# Sequence changes in a nanobody directed at a TipAS domain protein

The target is a TipAS antibiotic-recognition domain-containing protein from Gemmatimonadota.

Target sequence: MSRQRTRGPAAPATPSAFDQARDELFQHVISCGVIGSEPEHQQEWFDETMKYFAERYHELGSRQLAELRVLGERFAAPTKRPEPATA

Starting nanobody (numbered sequentially, not by an antibody scheme): QVQLQESGGGLVQAGGSLRLSCVASGRVSSSLPSVWFRQAPGKERKFVAAILPSIINYAESVKGRFTISRDNAKNTVHLQMNSLKPEDTAVYYCHSFDIEYMEEYWGKGTQVTVSS

Structure prediction before any mutation:
Amino acid sequence: MSRQRTRGPAAPATPSAFDQARDELFQHVISCGVIGSEPEHQQEWFDETMKYFAERYHELGSRQLAELRVLGERFAAPTKRPEPATA
Amino acid sequence: QVQLQESGGGLVQAGGSLRLSCVASGRVSSSLPSVWFRQAPGKERKFVAAILPSIINYAESVKGRFTISRDNAKNTVHLQMNSLKPEDTAVYYCHSFDIEYMEEYWGKGTQVTVSS
Repeated sequence: MSRQRTRGPAAPATPSAFDQARDELFQHVISCGVIGSEPEHQQEWFDETMKYFAERYHELGSRQLAELRVLGERFAAPTKRPEPATA
Repeated sequence: QVQLQESGGGLVQAGGSLRLSCVASGRVSSSLPSVWFRQAPGKERKFVAAILPSIINYAESVKGRFTISRDNAKNTVHLQMNSLKPEDTAVYYCHSFDIEYMEEYWGKGTQVTVSS
């Protein structure tokens, strides 16, 4: 059940740990139905989820994890365009 | 700056197919994460499909029927919708997120109507 460490010194053209974490976070945001959910629910979800990502991606420092969270939150709450439709 | 424009919507009978396109204009990164959402009348906006640099993902309700793809040369994302059902009726929105500038972009939506 343990996840195999994937990094070998000979691996060419691999995405960075940050890139992998970003893609995985976006995938979780999608699959867990977070997009468009209540803001309070999103905050709770990200609080828990970022703890999981901190454990999973040891290579990422606190600044990278904070940046990752901002990316995820922006991805999950794409409603900053409140322009009204024409009547 | 960046403008997204959807096309390809319309009215189709159940079982039919449509192909949506989302064209980005303006200055865009070549590998923007792109997502299709849909919103039925009186309902919340829901995820449909996403294309990321290394991952493609679909909502369970469309898996096996819809295919997302990207043409980087044309800055265009496509959604091929097959075996359409009345419950697929919605306005479909294209969304992109520019990681470099931390900005989101939306299209104005395209109506898809599937008659029984």

All structures and binding outcomes described here are computed, and none has been measured.

(1) Pro33Leu+Ile55Thr changes the binder's CDR1 proline, which grazes target Phe26, and a CDR2 isoleucine resting on target Asp23 and Gln27. This mutant's predicted binding is on par with that of the starting design, which remains the current lead. In a shifted pose, Leu33 meets target Phe26 and Phe75, and Thr55 hydrogen-bonds to target Gln27. Lost CDR3 contacts with target Val70 and Leu71 may offset these gains.

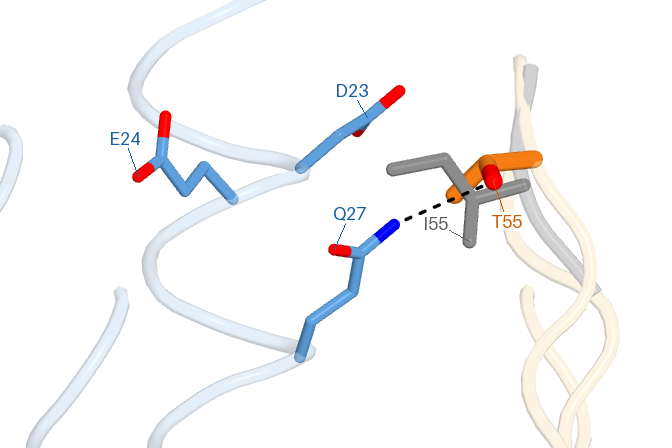
Ile55Thr beside target Asp23 and Gln27, with the old side chain gray, the new one orange and target residues blue. These views use one predicted model apiece and draw its polar contacts as dashes; only those that persist from model to model count as bonds in the text.

(2) Met102Ala shortens a CDR3 side chain lying against target Val70 and Leu71. According to the model, the change leaves binding essentially unaffected, and it is not kept. The binder shifts, and its Ala102 backbone hydrogen-bonds to target Arg74, perhaps compensating for the lost packing.

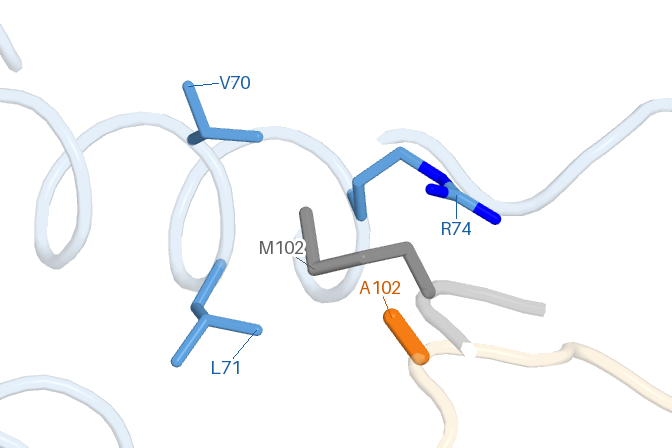
Met102Ala near target Val70, Leu71 and Arg74.

(3) Ser54Gly+Asn57Gly removes two CDR2 side chains: Ser54 hydrogen-bonds to target Asp23, and Asn57 brushes target Gln27. With both glycines in place, predicted binding is about the same, so the current lead stands. Gly54 has no lasting contact and Gly57 only skims target Ile30. The pose moves, and new packing, including binder Phe47 against target Ile35, may make up the difference.

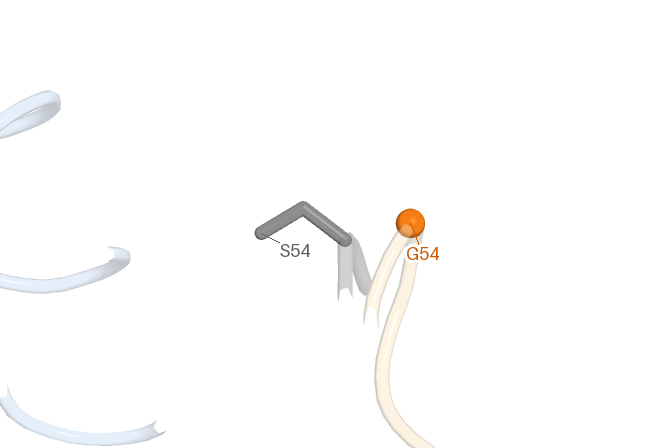
Ser54Gly, with the old binder superimposed on the new pose.

(4) Leu52Arg+Ile55Thr replaces two hydrophobic CDR2 residues that together cover target Asp23, Phe26 and Gln27. The mutant's predicted engagement weakens, and it is dropped. No reliable bound arrangement emerges. Because Thr55 is tolerated in mutant 1, the likelier cause is a charged arginine beside the target's Phe26 ring.

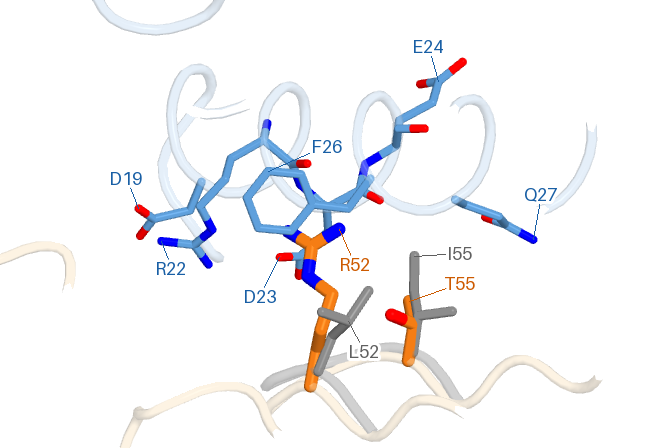
Leu52Arg+Ile55Thr overlaid on the earlier pose, near target Asp23, Phe26 and Gln27.

(5) Ile55Asn puts an amide where the binder's isoleucine meets target Asp23 and Gln27. So changed, the nanobody is expected to bind as before, and the current lead stays. Asn55 hydrogen-bonds to target Gln27, suggesting that this polar patch also accepts a polar partner.

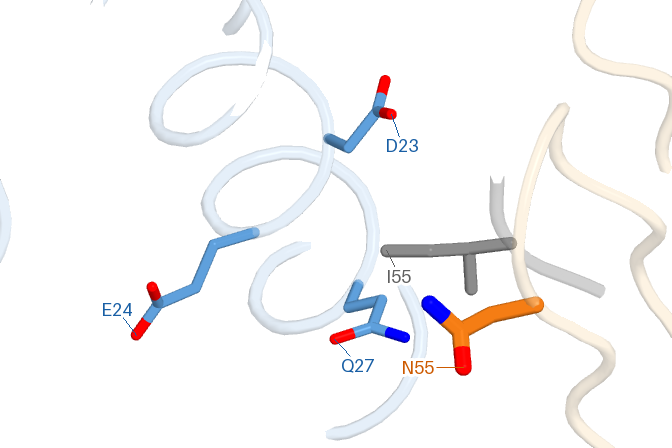
Ile55Asn next to target Asp23, Glu24 and Gln27.

(6) Ile55His replaces the same isoleucine, beside target Asp23 and Gln27, with a polar ring. Computed binding is level with that of the current lead, which is retained. His55 still touches target Gln27. Binder Ser54 loses its hydrogen bond, possibly balanced by binder Ala50 and Leu52 settling against target Ile30.

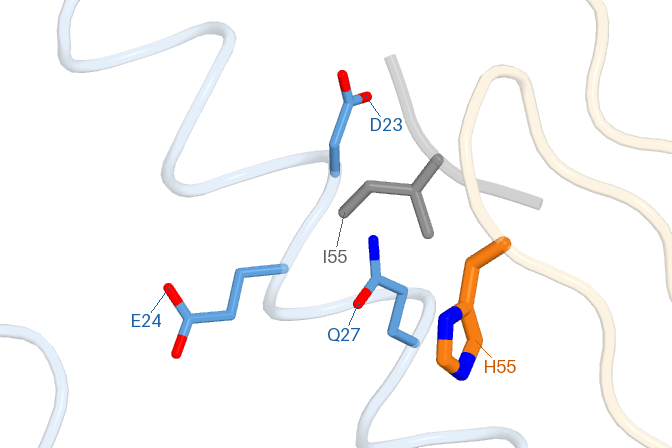
Ile55His next to target Asp23, Glu24 and Gln27.

(7) Pro53Arg+Ile55Val changes a CDR2 proline that scarcely reaches target Arg22 and Asp23, together with the isoleucine on target Asp23 and Gln27. In the model, the pair greatly increases binding, and this mutant becomes the current lead. The pose shifts: Arg53 forms a salt bridge with target Asp23, which loses its hydrogen bond to binder Ser54, and Val55 lies against target Gln27, Ile30 and Ser31. Charge pairing and a closer fit along the helix plausibly contribute, but neither change is tested alone.

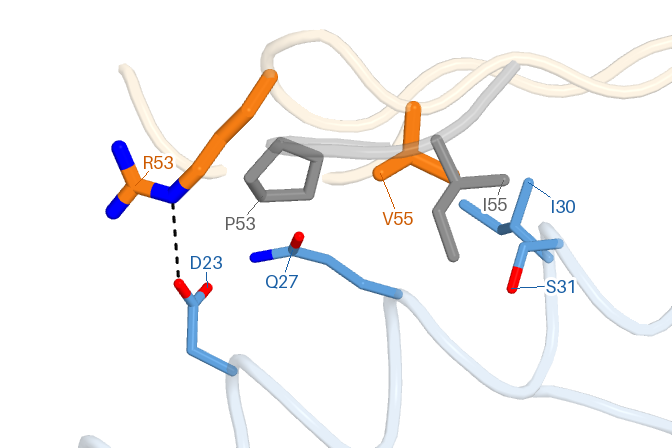
Pro53Arg+Ile55Val by target Asp23, Gln27, Ile30 and Ser31, with the old binder superimposed on the new pose.

(8) Leu52Tyr+Arg53Tyr replaces the binder's leucine on target Phe26 and Gln27 and its arginine paired with target Asp23. With two tyrosines present, modelled binding is little different, and neither is kept. Tyr52 hydrogen-bonds to target Asp23, while Tyr53 leans on target Gln27. The new bond and the lost salt bridge may cancel.

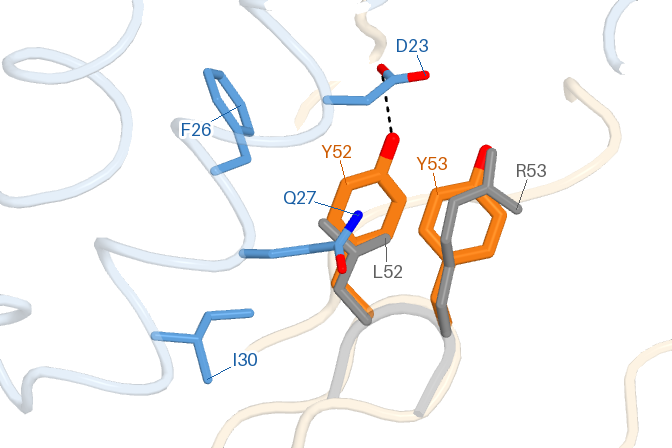
Leu52Tyr+Arg53Tyr with target Asp23, Phe26 and Gln27.

(9) Tyr101Lys alters a CDR3 residue with no persistent target contact. Predicted engagement remains steady, and the current lead is unchanged. Lys101 also finds no stable partner, consistent with a position outside the interface.

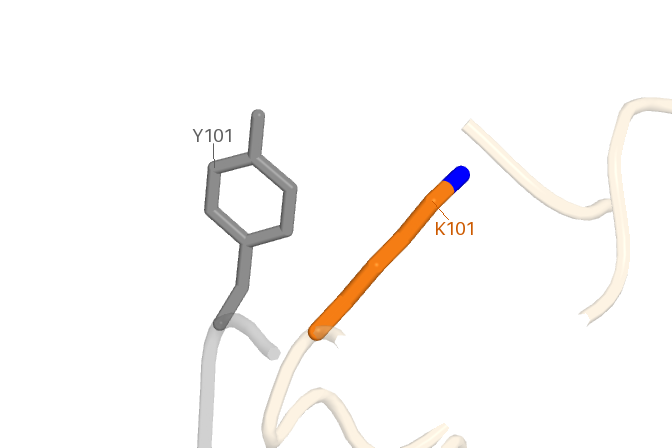
Tyr101Lys, with the old binder superimposed on the new pose.

(10) Arg53Ser+Met102Val changes the binder's salt-bridge partner for target Asp23 and its methionine on target Leu71. Carrying both, the nanobody is predicted to bind much as before, and the pair is not adopted. Ser53 makes no sustained contact, while Val102 keeps target Leu71 and adds a backbone hydrogen bond to target Arg74. Either the salt bridge is dispensable or other gains mask its loss.

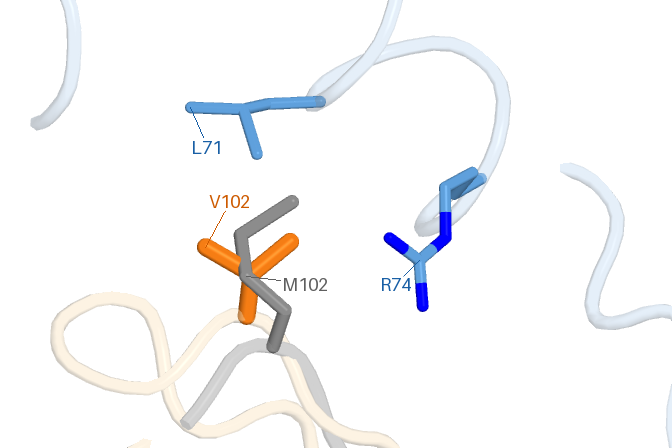
Met102Val beside target Leu71 and Arg74.

(11) Val28Thr+Leu52Tyr changes a CDR1 valine without stable target contact and the CDR2 leucine on target Phe26 and Gln27. This mutant's predicted binding is stronger than that of the current lead, which it replaces. Tyr52 retains the leucine's contacts and hydrogen-bonds to target Asp23, this time with binder Arg53 present. Thr28 has no regular partner, so the tyrosine is the more obvious explanation, although the two effects are not separated.

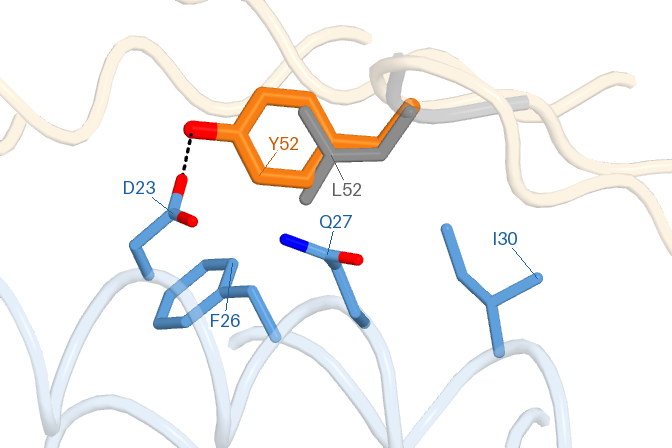
Leu52Tyr among target Asp23, Phe26, Gln27 and Ile30.

(12) Tyr101Lys recurs on the new lead, where the tyrosine still lacks a lasting target contact. According to the model, the change increases binding, and it is carried forward. Lys101 makes no steady contact either, so the contacts explain neither the gain nor the difference from mutant 9.

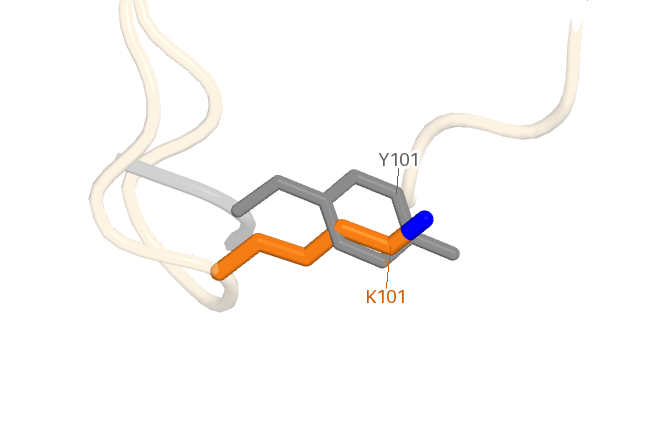
Tyr101Lys, with no target residue near enough to show.

(13) Pro33Val+Glu100Arg replaces the CDR1 proline, now against target Phe26 and Phe75, and a CDR3 glutamate just within reach of target Arg22. With these in place, predicted binding is far weaker, and the current lead stands. Val33 keeps only target Phe75, and binder Tyr52 also loses target Phe26. Arg100 brings a positive charge close to target Arg22, so repulsion probably compounds the poorer packing.

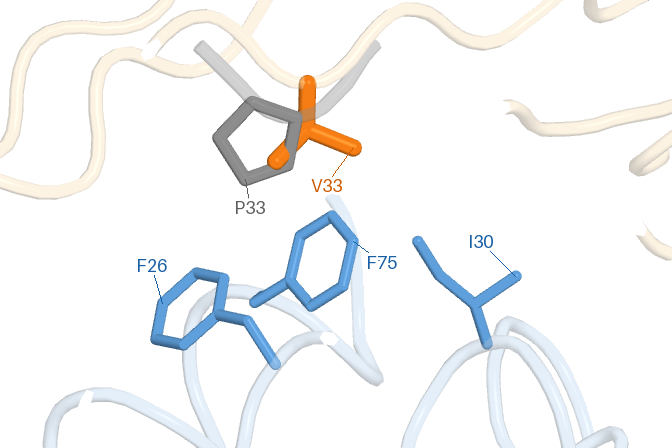
Pro33Val near target Phe26, Ile30 and Phe75.

(14) Pro33Val+Tyr52Trp changes the same proline on the target's two phenylalanines and the tyrosine hydrogen-bonded to target Asp23. Modelled engagement declines, and the mutant is set aside. Val33 again misses target Phe26, while Trp52 reaches target Ile30 but forfeits the hydrogen bond. Either loss could be responsible.

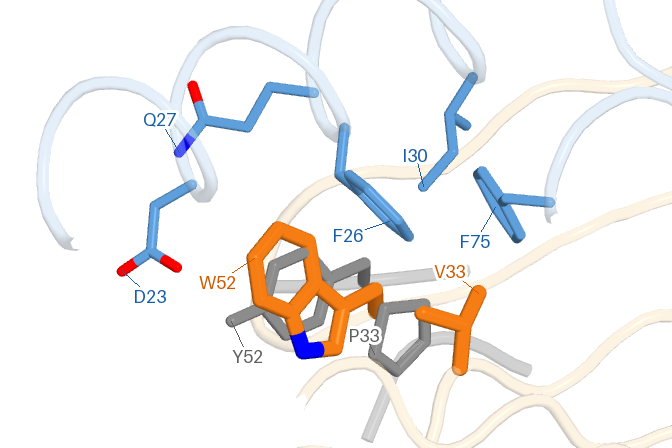
Pro33Val+Tyr52Trp with target Asp23, Phe26, Ile30 and Phe75.

(15) Glu100Tyr exchanges the binder's glutamate at the fringe of target Arg22 for a neutral ring. The nanobody is now predicted to bind less readily, and the change is not kept. Tyr100 does rest against target Arg22, but that contact may be worth less than the attraction of a nearby negative charge, a reading that also fits mutant 13.

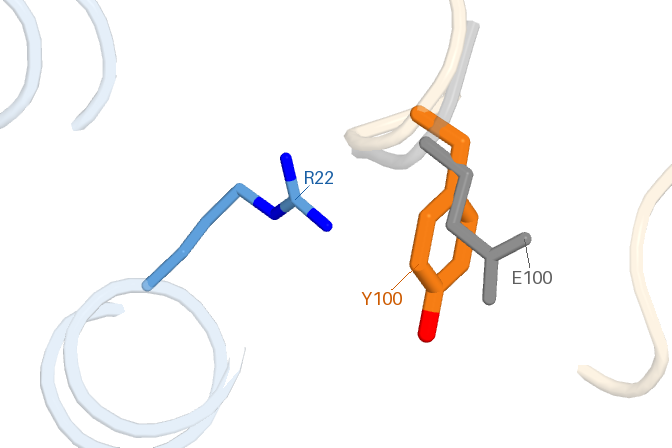
Glu100Tyr beside target Arg22.

(16) Ala50Phe+Tyr52His changes a CDR2 alanine against target Ile30 and the tyrosine spanning target Asp23, Phe26 and Gln27. Computed binding is far weaker than that of the current lead, which stays. The model cannot place this mutant with confidence. Phe50 may crowd target Ile30, although removing the tyrosine could also matter.

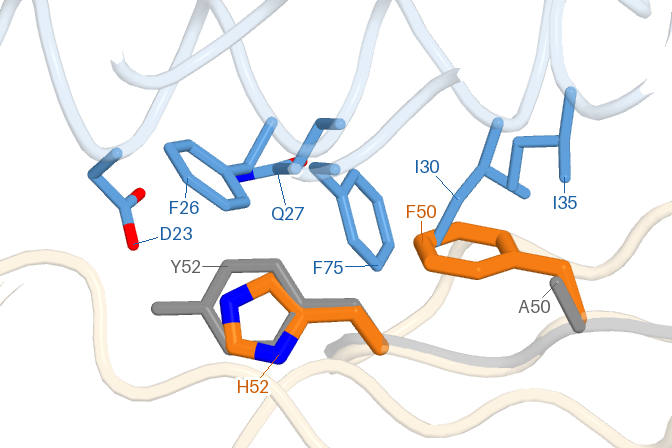
Ala50Phe+Tyr52His overlaid on the earlier pose, near target Asp23, Phe26, Ile30 and Ile35.

(17) Ala50Tyr+Val55Met enlarges the binder's alanine on target Ile30 and its valine on target Gln27, Ile30 and Ser31. In the model, the pair sharply decreases binding, and it is discarded. No dependable pose results. Since binder position 55 tolerates several other residues, a bulky ring at position 50 is the main suspect, as in mutant 16.

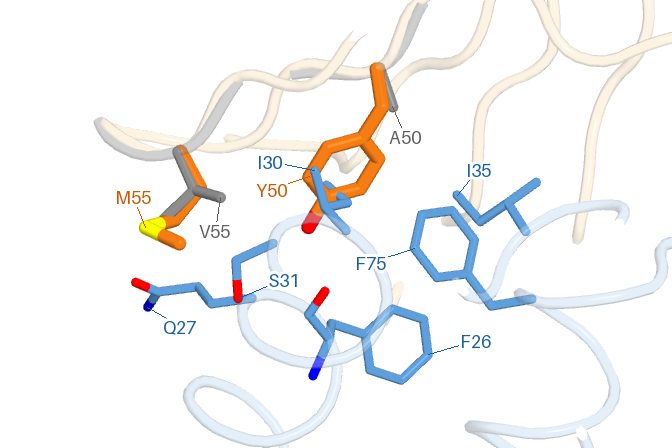
Ala50Tyr+Val55Met overlaid on the earlier pose, near target Gln27, Ile30, Ser31 and Ile35.

The best design is mutant 12, which carries Val28Thr+Leu52Tyr+Pro53Arg+Ile55Val+Tyr101Lys. Its predicted binding is far stronger than that of the starting design, and its interface is modelled with confidence.

Final sequence: QVQLQESGGGLVQAGGSLRLSCVASGRTSSSLPSVWFRQAPGKERKFVAAIYRSVINYAESVKGRFTISRDNAKNTVHLQMNSLKPEDTAVYYCHSFDIEKMEEYWGKGTQVTVSS

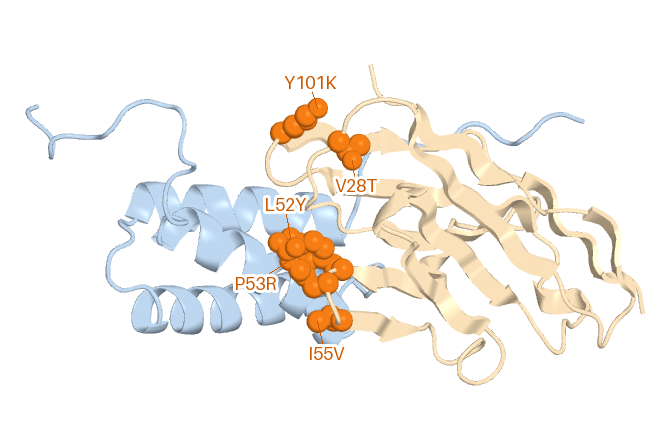
The final complex, with the target pale blue, the binder pale orange and side chains that differ from the start as orange spheres.

The predictions favor a binder that covers the target's hydrophobic residues and complements the charges around them. Binder Pro33, Val35 and Phe97 share target Phe75, with Pro33 and Phe97 also on target Phe26. Binder Phe37, Phe47, His95 and Trp106 together cover the target's loop residues Ile35 and Pro78. In CDR3, Ile99 lies against target Arg22 and Phe26, and Glu104 pairs with target Arg74.

Along the target helix from Asp23 to Ser31, the favored CDR2 has a small residue at 50, a tyrosine that both packs and hydrogen-bonds at 52, and arginine at 53 combined with valine at 55. Binder positions 53, 55 and 102 tolerate alternatives in some combinations, and lysine at 101 helps in only one of two backgrounds. An acidic residue is preferred at binder position 100, near target Arg22. The predictions argue against tyrosine there and, on the evidence of paired changes only, against arginine at 100, large rings at 50, valine at 33, and arginine, histidine or tryptophan at 52.